The target was large ribosomal subunit protein uL16 from Ehrlichia ruminantium: MFIPKKTKYKKDFKGRISGNAKGGYTLAFGTYGLKSLEPGRLTSKQVESARRSISRTLKRVGKVWIRVFCHTPVSKKPMDVRMGKGKGSIEMWVCKVKPGKILFEISGVSLNLAKEALQKSQAKLPVKCKFISDEL

The starting binder was an antibody Fv: VH: EVQLVESGAEVKKPGSSVKVSCKASGGTFNNLVISWVRQAPGQGLEWMGRIRIRNFETRYAQKFQGRVTITADESTSTAYMELSSLRSEDTAVYYCARFASSYYPDRKSYWGQGTTVTVSS VL: QSALTQPASVSGSLGQSVTISCTGTSSDIGLGDFLSWYQQHPGKAPNLMIYDTTRPSGVSNRFSGSKSGNTASLTISGLQAEDEADYYCSSLTDDQVVVFGGGTKLTVL

The site centered on the target's end, from Lys130 through acidic Asp134 and Glu135 to Leu136. It also took in the stretches from Thr26 to Tyr32 and from Ser110 to Lys115.

I'll mark binder residues as heavy or light, and all others belong to the target. Numbering is sequential along each chain. Every structure and outcome here was computed, and none was confirmed by experiment.

The first design combined heavy N31R with light Q96N. Heavy Asn31 had no steady contact, while light Gln96 lay against Tyr32 and hydrogen-bonded to it. Incorporating the pair was predicted to boost affinity, and both were carried forward. Light Asn96 kept the hydrogen bond, heavy Arg31 found no regular partner, and heavy Arg54 gained contact with Ala28. These contacts did not clearly explain the gain.

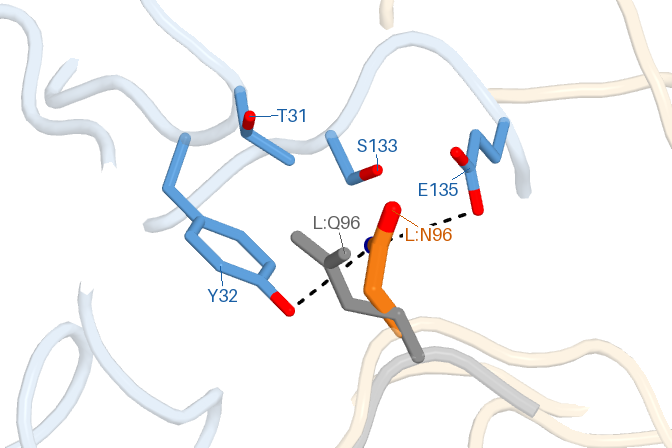
Light Q96N is shown with the old side chain gray, the new one orange, and target Thr31, Tyr32, Ser133 and Glu135 blue. Each close-up shows one of several predicted models, with close polar atoms joined by dashes; the text counts only contacts that most of the models share.

Next came heavy Y103K with light V98W. The tyrosine had touched Thr26, Leu27 and Asp134, and the valine Leu136. The predicted effect on binding was strongly unfavorable. The lysine formed a salt bridge with Asp134 but let go of Thr26 and Leu27, while the tryptophan met Glu135 and Leu136. Either the lost loop contacts or the added bulk could have been responsible.

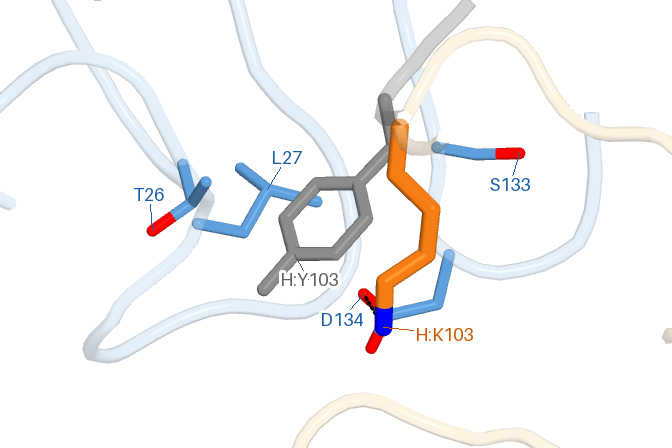
Heavy Y103K is shown with target Thr26, Leu27, Ser133 and Asp134.

Heavy S101M replaced a serine resting against Leu136. It was expected to leave affinity about intact, and was not kept. Methionine spanned Asp134 through Leu136, but other heavy-chain contacts with the acidic pair fell away, perhaps cancelling any benefit.

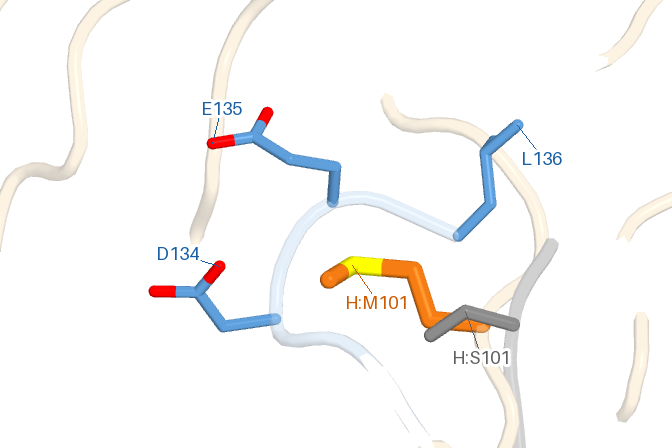
Heavy S101M appears beside target Asp134, Glu135 and Leu136, with the old binder laid onto the new pose.

Light N96K changed the asparagine bonded to Tyr32. Incorporating it hardly altered predicted affinity, so asparagine stayed. Lysine preserved that bond, added one to the Val109 backbone and formed a salt bridge with Glu135. Holding Tyr32 may have mattered more than adding partners.

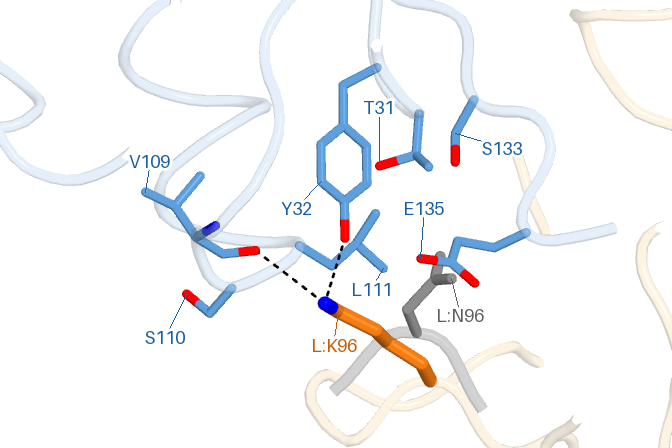
Light N96K is shown with target residues including Tyr32, Val109, Ser110 and Glu135.

Light D94A removed an aspartate that hydrogen-bonded to the Asn112 side chain and the backbone of Leu111 and Asn112. Its computed effect on binding was unfavorable. Alanine only grazed those residues. Aspartate is well suited to accepting backbone hydrogen bonds at the start of a helix, and a methyl group presumably could not stand in.

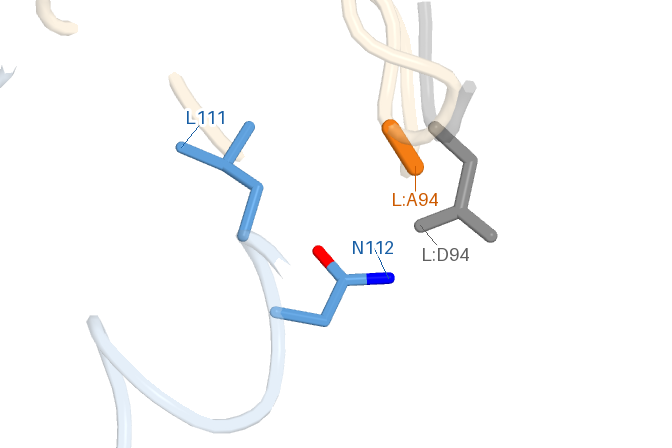
Light D94A appears beside target Leu111 and Asn112, with the old binder overlaid on the new pose.

Heavy F99L and light N96L then replaced a ring touching Leu136 and the amide bonded to Tyr32. Together they were expected to lower affinity, though with some doubt. Heavy Leu99 still reached Leu136. Light Leu96 lay against Tyr32, Leu111 and Glu135 without the hydrogen bond, a possible cost that could not be separated from the loss of the ring.

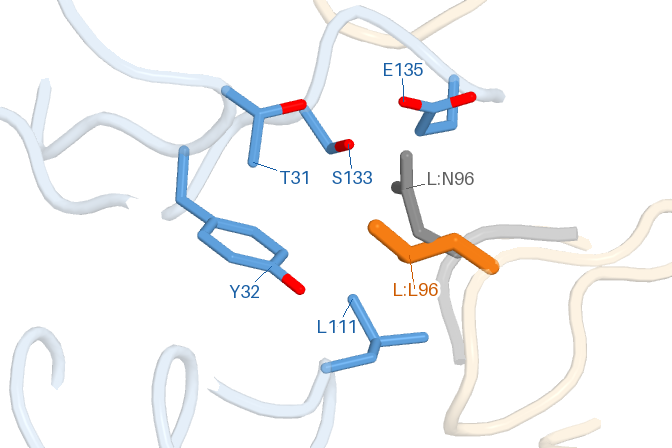
Light N96L is shown with target Thr31, Tyr32, Leu111, Ser133 and Glu135.

Another design paired heavy Y103D with light I29V. The tyrosine had contacted Thr26, Leu27 and Asp134, while the isoleucine had no lasting partner. Incorporating both was predicted to boost affinity, making this the best design so far. Heavy Asp103 kept those neighbors and hydrogen-bonded to the Leu27 backbone, while its own backbone bonded to Lys35 and the backbone of Ser133. Light Val29 made no steady contact, so the new bonds seemed the likelier cause, although neither substitution was tried alone.

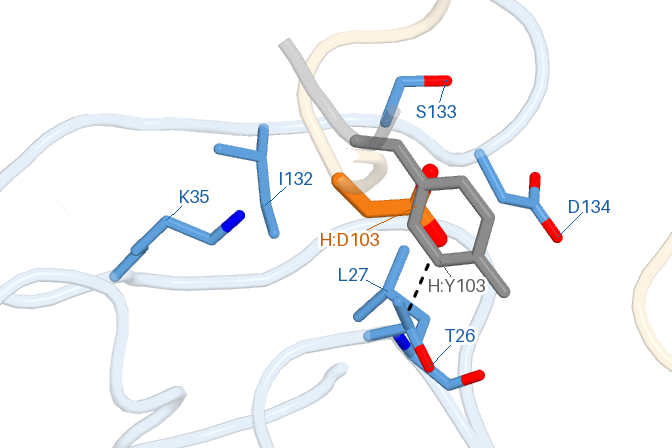
Heavy Y103D is shown with target Thr26, Leu27, Lys35, Ile132, Ser133 and Asp134.

On that background came heavy V33I and light N96T. The valine had touched Asp134, and the asparagine had bonded to Tyr32. The modelled effect on binding was unfavorable. Isoleucine reached both Asp134 and Glu135, while threonine bonded to Glu135 instead of Tyr32. Losing the Tyr32 bond was again a suspect, as was the larger isoleucine.

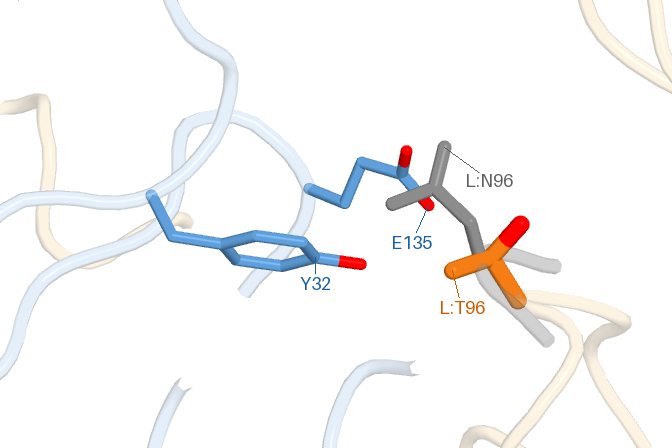
Light N96T is shown with target Tyr32 and Glu135.

Heavy V33I, next to Asp134, was also combined with light F34Y. That phenylalanine had contacted Leu111, Phe131, Ile132, Ser133 and Leu136. The pair was expected to lower affinity. Isoleucine again added Glu135. Tyrosine bonded to the Phe131 backbone but retained only Phe131 and Leu136 as neighbors. Its hydroxyl may have suited this largely nonpolar patch poorly, though the isoleucine was common to both setbacks.

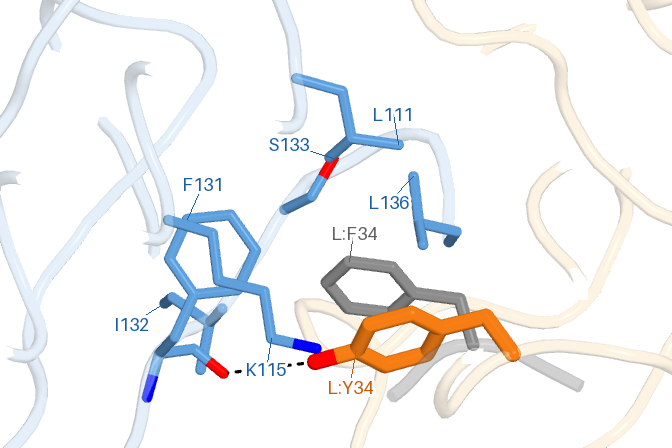
Light F34Y is shown with target Leu111, Lys115, Phe131, Ile132, Ser133 and Leu136.

Light D94N revisited the aspartate bonded to Leu111 and Asn112. Incorporating it left predicted affinity about the same, and aspartate stayed. Asparagine preserved those bonds and added one to Ser110. Taken with the alanine result, this suggested that hydrogen bonding mattered more here than charge.

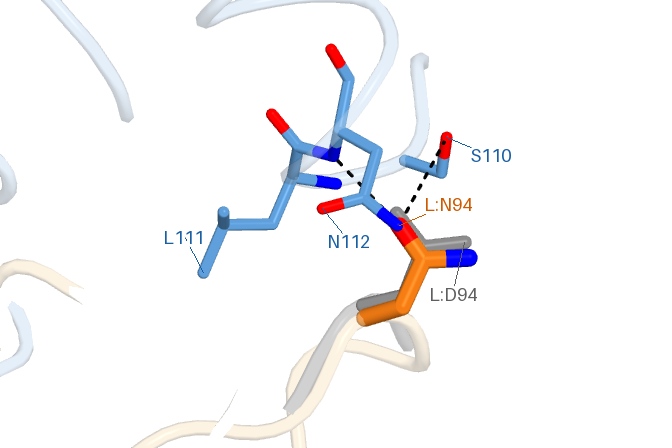
Light D94N is shown with target Ser110, Leu111 and Asn112.

Heavy S102I and heavy D103L changed adjacent residues. The serine had touched Ile132 and bonded to the backbone of Ser133 and Leu136, and the aspartate had bonded to Leu27, Lys35 and Ser133. The predicted effect on binding was severely unfavorable. Isoleucine lay against Lys130 and Ile132, and leucine against Leu27, Ile132 and Asp134, but all those hydrogen bonds vanished. Nonpolar contact apparently could not replace them.

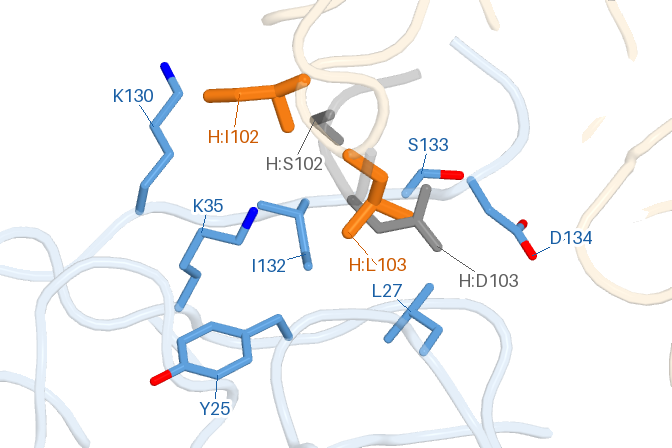
Heavy S102I and D103L are shown with target residues including Leu27, Lys35, Lys130, Ile132 and Ser133.

Heavy R54S came with heavy S101F. The arginine had formed a salt bridge with Asp134 and bonded to the backbone from Ala28 to Gly30, while the serine lay along Asp134 through Leu136. This design was expected to lower affinity sharply. No reliable binding arrangement emerged, so contacts could not say whether the missing arginine or the bulky ring was responsible.

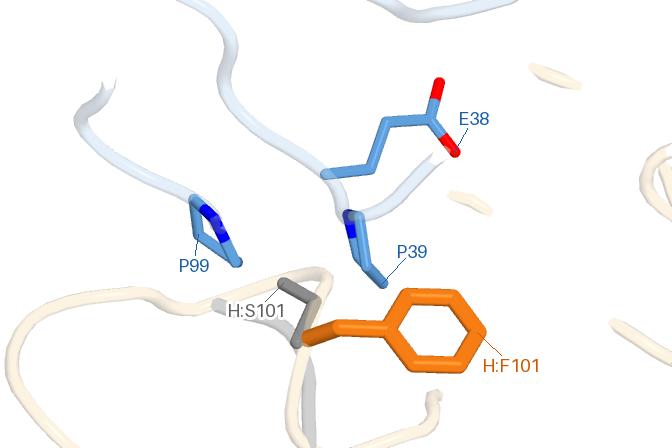
Heavy S101F appears with target Glu38, Pro39 and Pro99, with the old binder laid onto the new pose.

Heavy F99Y added a hydroxyl to the ring touching Leu136. Incorporating it was predicted to boost affinity slightly, and it was carried forward. The binder shifted, so the tyrosine met Glu135, while heavy Ser35 touched Leu136 and bonded to its backbone. Heavy Arg50 lost its salt bridge with Glu135. The small gain probably reflected the balance of this rearrangement.

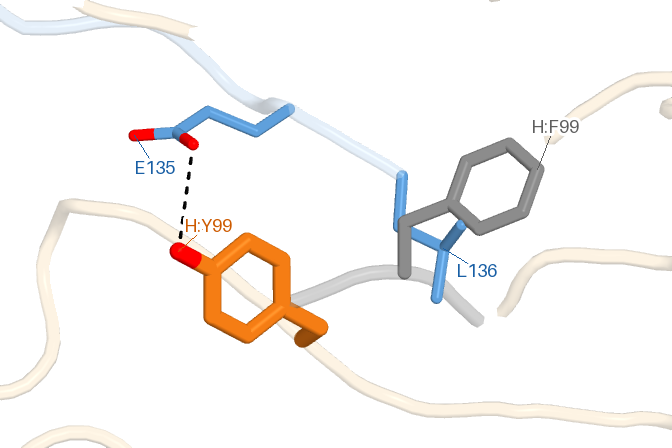
Heavy F99Y is shown with target Glu135 and Leu136.

Heavy R52Y and heavy R107H followed. Heavy Arg52 had touched Leu27, bonded to the Gly30 backbone and paired with Asp134, while heavy Arg107 paired with Glu135. The computed effect on binding was slightly unfavorable. Tyrosine merely brushed Thr31 and Asp134, and histidine scarcely reached Glu135. New hydrogen bonds from heavy Arg50 and heavy Arg54 may have softened the loss of both salt bridges.

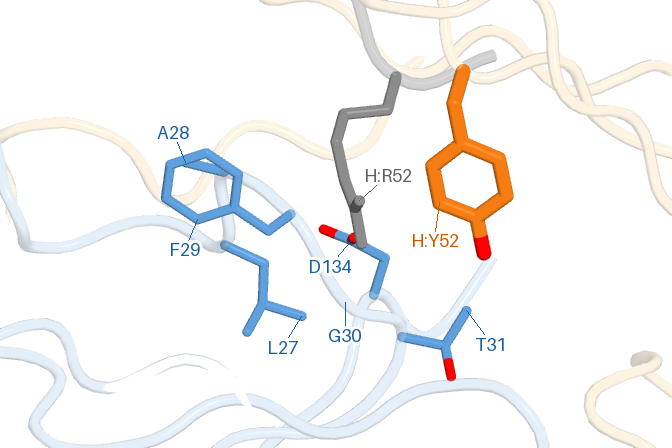
Heavy R52Y is shown with target Leu27 through Thr31 and Asp134.

Light N96G removed a side chain that now touched Thr31 and bonded to Tyr32 and Ser133. The substitution was expected to lower affinity greatly. Glycine made only glancing contact with Tyr32 and Glu135, the binder moved, and heavy Ser35 lost Leu136. The asparagine had likely helped hold the binder in place, and glycine's flexibility may have added to the cost.

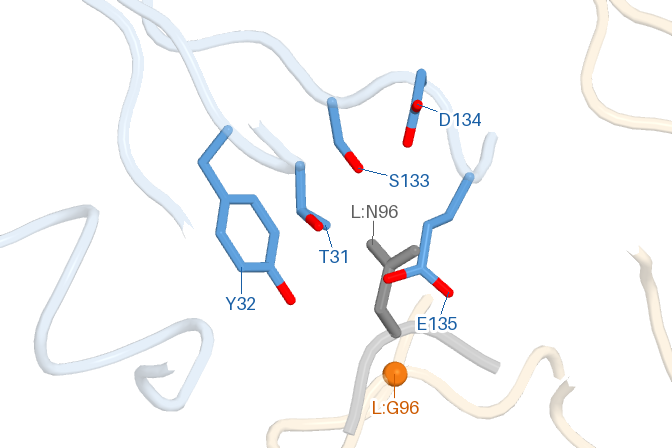
Light N96G is shown with target Thr31, Tyr32, Ser133, Asp134 and Glu135.

Heavy S102V and light D33V replaced a serine now touching Tyr25 and an aspartate paired with Lys115. Incorporating them was predicted to reduce affinity drastically. The binder could not be placed with confidence, leaving no contacts to interpret. Valine cannot form that salt bridge, but either substitution could have done the damage.

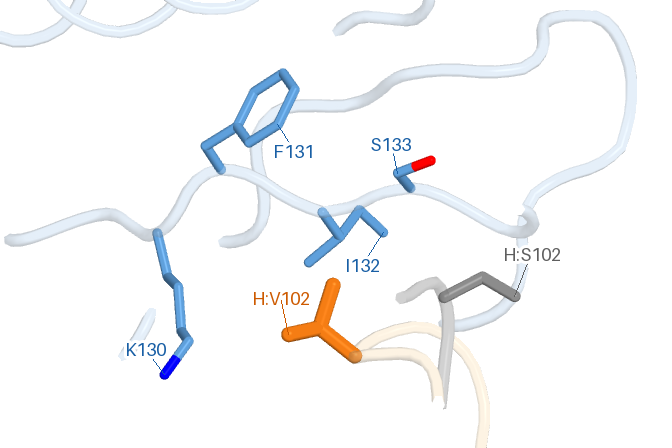
Heavy S102V appears with target Lys130 through Ser133, with the old binder overlaid on the new pose.

The best design overall therefore carried heavy N31R, F99Y and Y103D with light I29V and Q96N. It was predicted to bind far better than the starting antibody, through a confidently modelled interface.

Its sequence was: VH: EVQLVESGAEVKKPGSSVKVSCKASGGTFNRLVISWVRQAPGQGLEWMGRIRIRNFETRYAQKFQGRVTITADESTSTAYMELSSLRSEDTAVYYCARYASSDYPDRKSYWGQGTTVTVSS VL: QSALTQPASVSGSLGQSVTISCTGTSSDVGLGDFLSWYQQHPGKAPNLMIYDTTRPSGVSNRFSGSKSGNTASLTISGLQAEDEADYYCSSLTDDNVVVFGGGTKLTVL

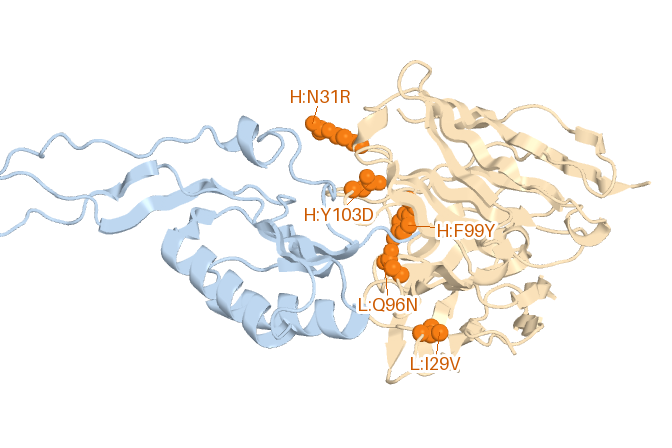
The whole final complex shows the target in pale blue, the binder in pale orange, and side chains that differ from the start as orange spheres.

So what did this target want? The predictions favored well-placed polar side chains: a hydrogen-bond partner for Tyr32 at light 96, such as asparagine, and aspartate or asparagine at light 94 for Leu111 and Asn112. On evidence from paired substitutions, they also favored serine at heavy 102 and aspartate at heavy 103, though contacts there changed when the binder shifted.

At the target's end, they slightly preferred tyrosine at heavy 99. The favored model met Asp134 and Glu135 with heavy Arg52 and heavy Arg107, and surrounded Leu136 with heavy Trp47, heavy Trp111, light Val98 and light Phe100. It kept light Phe34 on the nonpolar patch, heavy Arg54 by Thr26 and Ala28, and light Asp33 and light Asp52 opposite Lys115 and Lys130, although none of these supporting residues was tested alone.

The predictions argued against stripping the side chains at light 94 or 96, and against designs that traded hydrogen bonds for nonpolar bulk. An extra salt bridge was not enough by itself to improve predicted binding.